Client: What surface does this minibinder cover on its target, a bacterial thiol-disulfide oxidoreductase?

Target: MTAQLHVVFDGNCGFCTRAVGWAQKLDRGHRVELHASQVPGVLDRFGVTPEQADAAVWAVREEWGVGGHAVGGAHAVAVVLDTALGIHVTERVYGLPLIGRALEAAYRWVAEHRRHFPGVTPWCEQHPGQCGPGH

Starting binder: NVLAVLHLHAHFFSMPLVSARIQRRFEEHREERGLSPEEEEEEVERAFEAAEDAMIEAMREFVRRNL

Folding the sequences together gives this model.
Amino acid sequence: MTAQLHVVFDGNCGFCTRAVGWAQKLDRGHRVELHASQVPGVLDRFGVTPEQADAAVWAVREEWGVGGHAVGGAHAVAVVLDTALGIHVTERVYGLPLIGRALEAAYRWVAEHRRHFPGVTPWCEQHPGQCGPGH
Amino acid sequence: NVLAVLHLHAHFFSMPLVSARIQRRFEEHREERGLSPEEEEEEVERAFEAAEDAMIEAMREFVRRNL
């Protein structure tokens, strides 16, 4: 099966590593492929800047090509939920007036408090040969 | 169907809160029981995995029934 969605996450963040693991557990169809932003070439491949990758998770659909179409934050979460669960409605609901803003506020709150949530060994520590030098 | 989708988001966004609640529960227990660090780490991770699996399955069942 070919991946339909690529997710770019912070591989030096233990909470972020645990959080993408939740998406993998939902993704029984193996439609989602995970990429640590620290792997050489990942940011360039998906058109995500280092600053963007440090600020949020990003999602890029395979069918729209790899550049210029990344969505971040709560938008990315909605796309991940749709893709992992095989449904097509969560992104539409994200796009409704005020709902998208509420979901982004919730995402931002979680991201701002990520140090207080339990994490796992950061992905780049689990795969030390795959990640490049830090910034 | 909008409410159903919002419940799905609520489930997913609540996962870090559940994890933090589990961790806090074990930290409070540690002071009372004096468990070794290794014993506590295994129990906490087992509790995390059980809760994560239950929540993931609940999300999938919710989708099956409502979407």

Consultant: Its two helices cover a largely helical, hydrophobic patch including target W22, L26, L81 and F117, bordered by positively charged R18, K25 and R28. The structures and binding outcomes here are all predictions, with no affinity measurements behind them.

Client: Binder S19 rests against target P118. What does S19L do?

Consultant: This variant is expected to be a stronger binder and becomes the running best, the base and comparison for what follows. Leucine still meets P118, probably offering its ring more nonpolar surface.

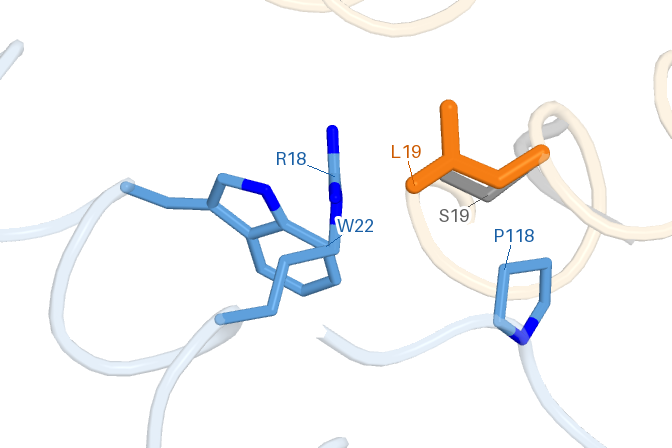
S19L beside target R18, W22 and P118, with the old side chain gray, the new orange and target residues blue. Here and below, any dashes link polar atoms that lie close in one sampled model; the text counts only contacts that most of the models share.

Client: And V2L with E52Y? V2 touches target V93, while E52 forms salt bridges with target R18 and K25 and a hydrogen bond to W22.

Consultant: The pair is less likely to bind, by the model, and is dropped. L2 keeps its contact. Y52 lies against R18 and W22, with a backbone hydrogen bond to the latter, but losing both salt bridges probably outweighs that.

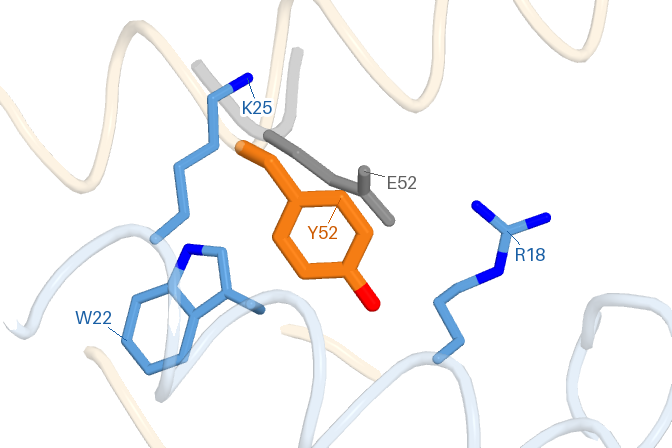
E52Y among target R18, W22 and K25.

Client: What about F48M, where phenylalanine leans on target R18 and P118?

Consultant: Predicted binding is about the same, so F48 stays. Methionine reaches both residues, apparently substituting for the ring.

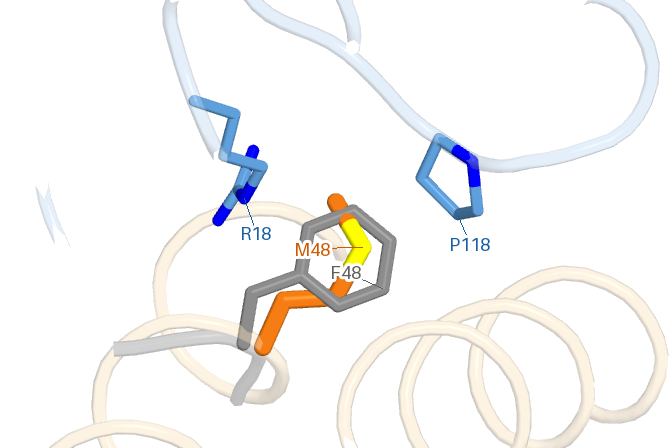
F48M beside target R18 and P118.

Client: V5 contacts target V89, T90 and V93, and Q23 contacts target P118. How do V5A and Q23R fare?

Consultant: They are expected to make a stronger binder, and both carry forward. A5 retains T90 and V93, while R23 only grazes P118. These contacts don't explain the gain.

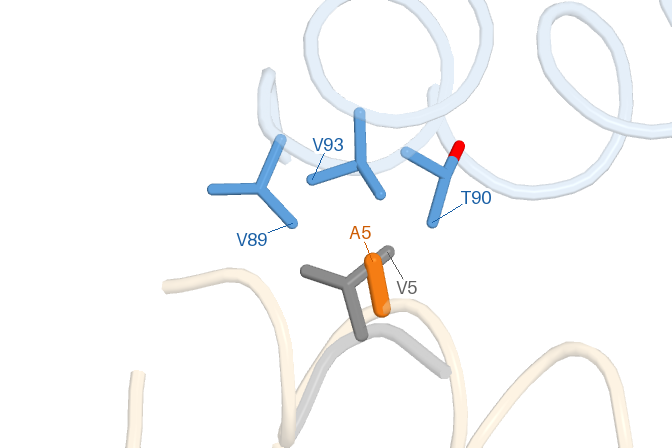
V5A facing target V89, T90 and V93.

Client: Then L17F with R60I? L17 touches target W109 and F117; R60 sits against target R28 and hydrogen-bonds to the L26 backbone.

Consultant: This variant is more likely to bind, by the model, and becomes the running best. F17 adds target V110, and I60 keeps the R28 contact without charge repulsion. Either could be responsible.

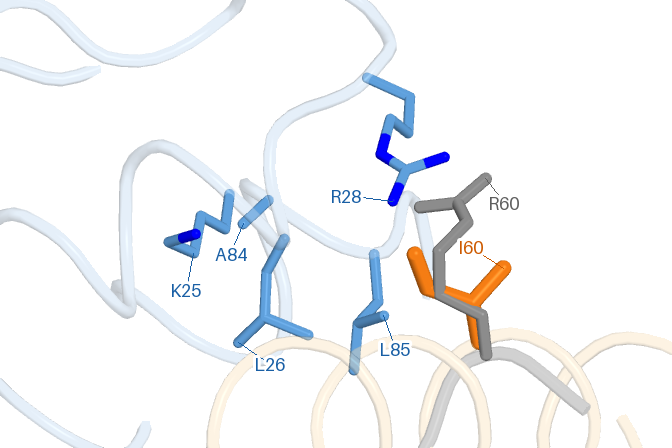
R60I near target K25, L26 and R28.

Client: What of H9Y with M15F? H9 meets target A78, L81, T90 and L103, hydrogen-bonding to the T90 backbone; M15 meets target W22.

Consultant: Expected binding hardly moves, so neither is kept. Tyrosine bonds to the target's A74 backbone instead, perhaps an even trade, and the new phenylalanine stays on W22.

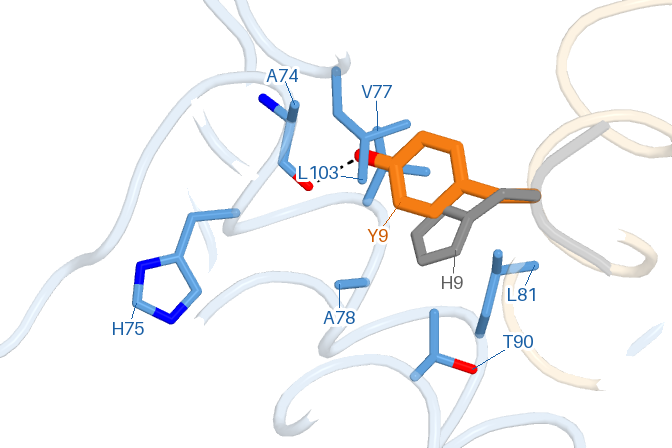
H9Y among target A74, A78, L81, T90 and L103.

Client: V63 nestles against target L85 and I87. What happens with V63P?

Consultant: It is expected to be a weaker binder, so valine stays. Proline scarcely reaches either residue and, lacking a backbone amide hydrogen, probably disturbs the second helix.

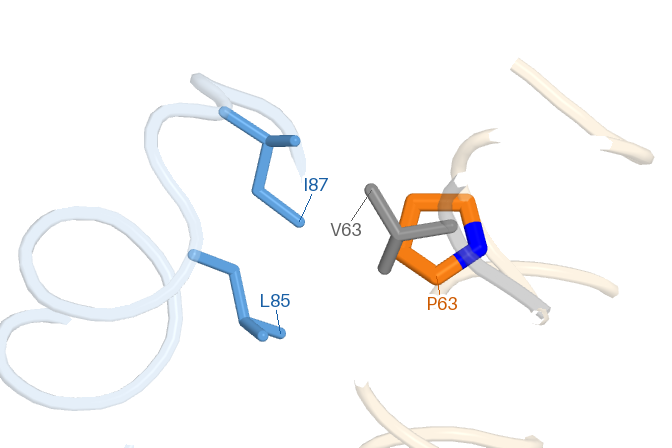
V63P beside target L85 and I87.

Client: And R25E with I56V? Binder R25 has no lasting target contact; I56 touches target W22, K25 and L26.

Consultant: The variant is about as likely to bind, by the model, and is set aside. E25 finds no partner either. V56 loses W22, but binder M55 picks it up, possibly compensating.

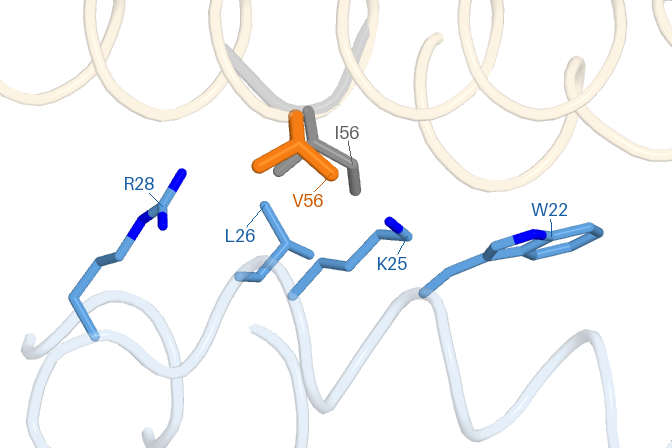
I56V near target W22, K25 and L26.

Client: How about L8F with F17I? L8 contacts target L85 and T90; F17 contacts target W109, V110 and F117.

Consultant: A much weaker binder is expected, and the running best stands. F8 adds target I87, while I17 retains only W109. Crowding at position 8, lost packing at 17, or both may be responsible.

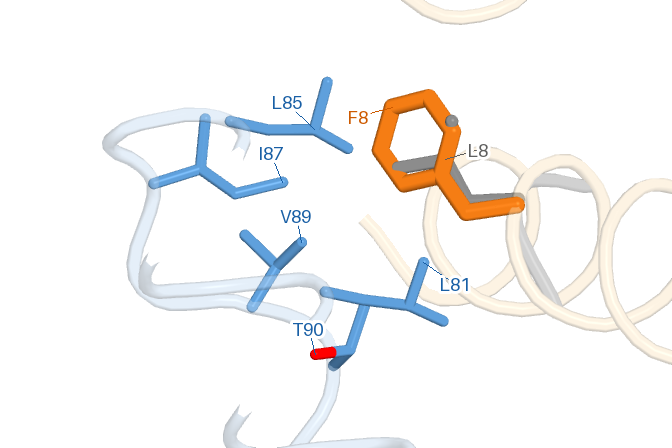
L8F among target L85, I87 and T90.

Client: What about H9L with V44M? H9 still sits among target A78, L81, T90 and L103; V44 makes no steady contact.

Consultant: This is expected to be a stronger binder, and both mutations join the running best. L9 touches A78, L81 and T90 without histidine's hydrogen bond, and M44 stays off the target. Leucine plausibly suits this greasy pocket, though its effect isn't isolated.

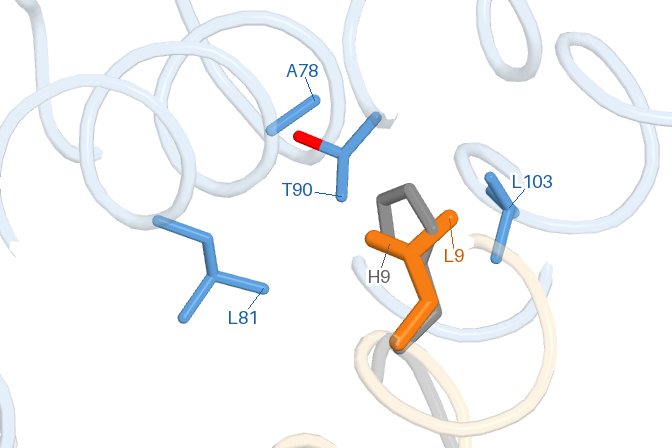
H9L among target A78, L81, T90 and L103.

Client: And M15F with L19S? M15 rests on target W22, and L19 now on target R18 and P118.

Consultant: By the model, that is less likely to bind, so neither stays. Phenylalanine keeps W22, but serine loses R18. Given the earlier S19L result, removing leucine is the likelier cause.

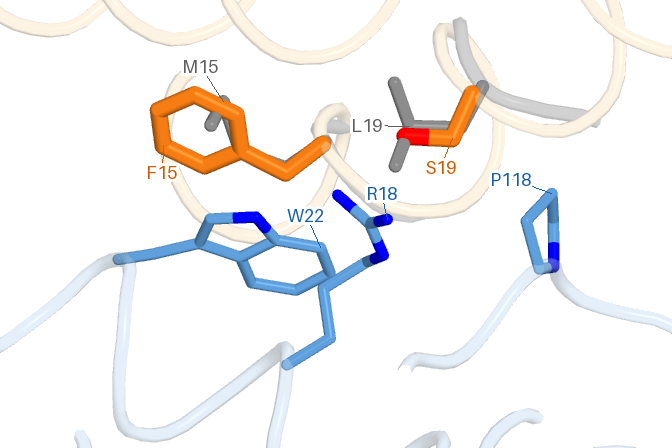
L19S and M15F beside target R18, W22 and P118.

Client: Then L19R with R23Q? L19 touches target R18 and P118; R23 now touches P118 and hydrogen-bonds to the target's H116 backbone.

Consultant: The variant is far less likely to bind, by the model, and is discarded. R19 brings positive charge near R18, and Q23 loses hold of the target. Repulsion and lost contacts probably add up.

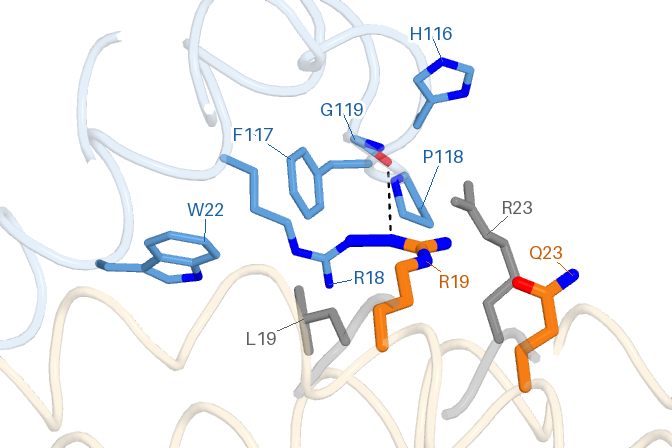
L19R and R23Q near target R18, H116 and P118.

Client: What does R23M do alone, at that same contact with target H116 and P118?

Consultant: It is expected to give a weaker binder, so arginine remains. Methionine preserves the P118 contact but not the backbone hydrogen bond, suggesting that bond matters.

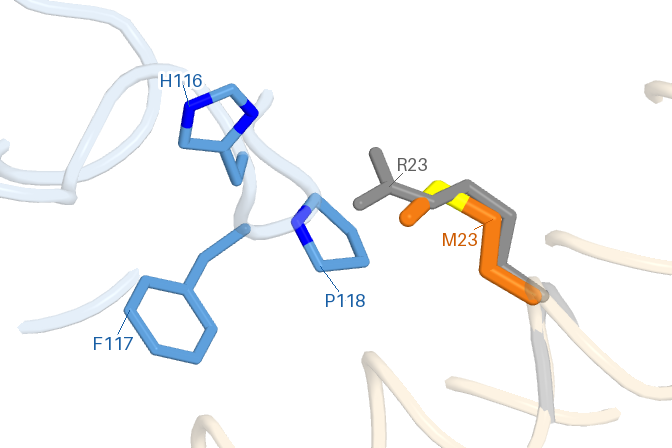
R23M beside target H116, F117 and P118.

Client: N1, at the binder's tip, just brushes target V89. What about N1L?

Consultant: Binding is less likely, by the model, and N1 stays. Leucine only skims target V89 and V93, which offers no clear explanation.

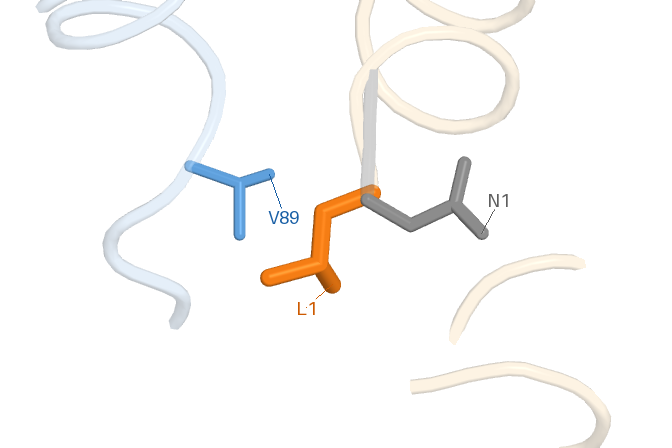
N1L near target V89.

Client: And F17L with E57R? F17 covers target W109, V110 and F117; E57 forms a salt bridge with target R28.

Consultant: Predicted binding is essentially unchanged, and the running best stands. L17 loses V110 and R57 has no steady partner, so both lost contacts look dispensable here.

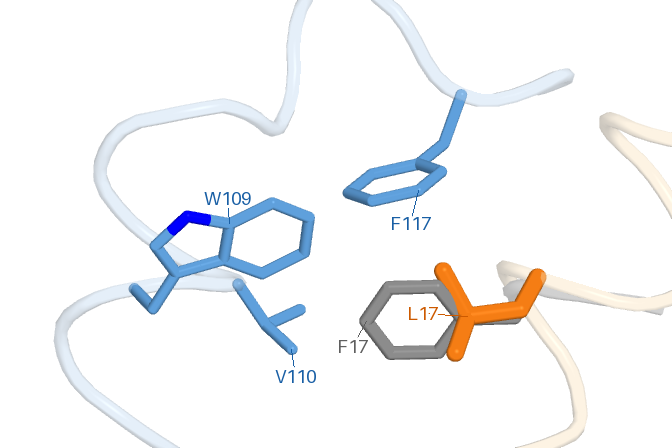
F17L facing target W109, V110 and F117.

Client: How does F48M fare with F62H? F48 meets target R18 and P118; F62 has no regular target contact.

Consultant: Together they are expected to make a weaker binder and are dropped. M48 keeps both contacts, and H62 makes none. Since F48M alone was neutral earlier, suspicion falls on F62H, perhaps through the binder's own fold.

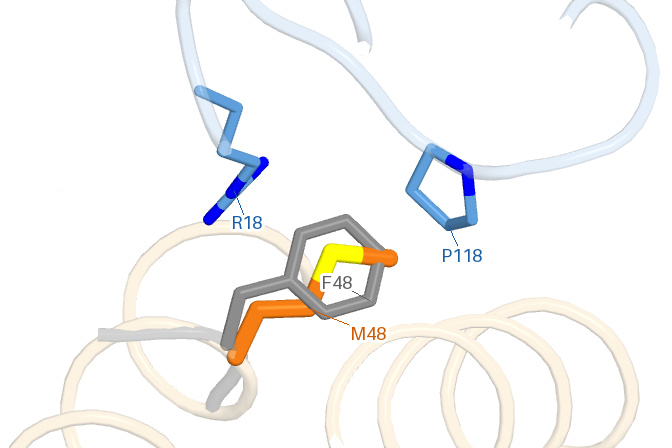
F48M against target R18 and P118.

Client: What of F48W with V63N? F48 lies on target R18 and P118, and V63 on target L85 and I87.

Consultant: This is expected to be a much weaker binder, so neither is kept. Tryptophan retains both partners; asparagine hydrogen-bonds to the L85 backbone but loses I87. A polar group probably suits that hydrophobic spot poorly, though tryptophan's bulk may contribute.

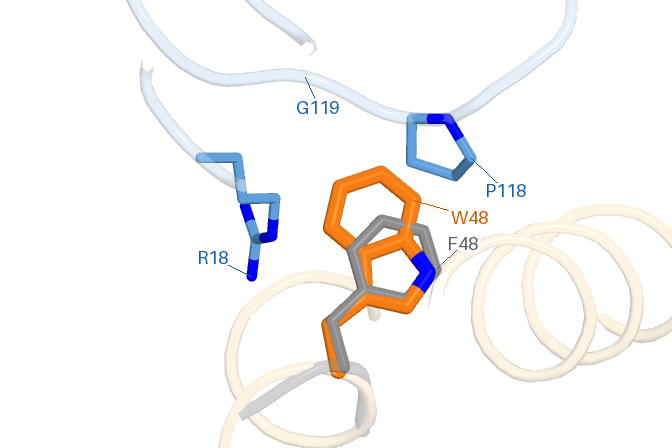
F48W beside target R18, P118 and G119.

Client: And F13I with M15V, where F13 touches target A106 and M15 target W22?

Consultant: The variant is about equally likely to bind, by the model, and isn't adopted. I13 just grazes target L103, while V15 keeps W22. Both positions seem to tolerate smaller hydrophobic residues.

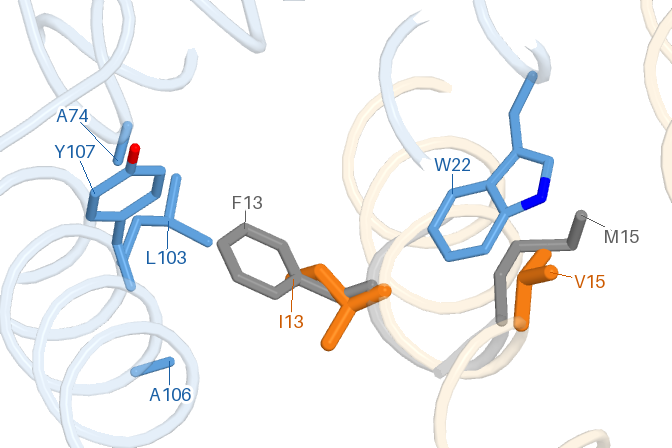
F13I and M15V near target W22, L103 and A106.

Client: L6 sits against target V93 and I99. What does L6M do?

Consultant: Expected binding is similar, so leucine stays. Methionine meets the same pair, presumably supplying comparable nonpolar surface.

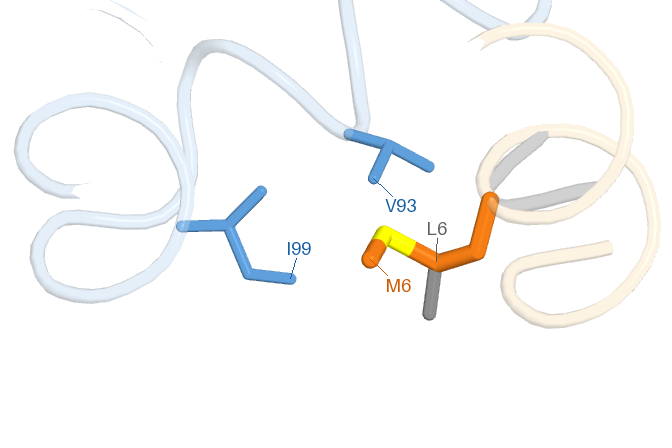
L6M beside target V93 and I99.

Client: Which design comes out best overall?

Consultant: The one carrying V5A, H9L, L17F, S19L, Q23R, V44M and R60I. It is expected to be a much stronger binder than the start, with a confidently modelled interface.

Its sequence: NVLAALHLLAHFFSMPFVLARIRRRFEEHREERGLSPEEEEEEMERAFEAAEDAMIEAMIEFVRRNL

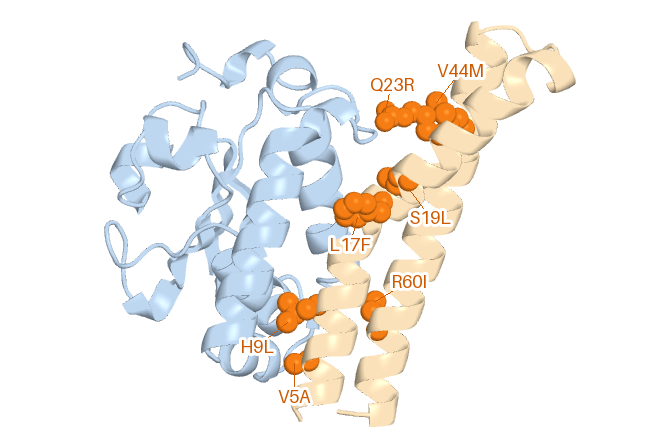
The final complex, with the target pale blue, the binder pale orange and side chains that differ from the start as orange spheres.

Client: So what does this target want from a binder?

Consultant: The predictions favor a hydrophobic face with well-placed charges at its edge. On the binder's first helix, that means leucine at 9 against target A78 and L81, leucine at 19 against target R18 and P118, and arginine at 23 to reach the target's H116 backbone. Binder F12 and P16 contact target W22, although no variant tests them. Binder positions 6, 13 and 15 appear to accept other nonpolar residues, and 17 phenylalanine or leucine.

On the second helix, they favor glutamate at 52 near target R18 and W22, phenylalanine or methionine at 48, valine at 63 against target L85 and I87, and probably an uncharged residue at 60 beside target R28.

They argue against serine or positive charge at binder position 19, proline or probably a polar residue at 63, and phenylalanine at 8 combined with isoleucine at 17. Even binder N1 and F62, with little or no target contact, are best left alone.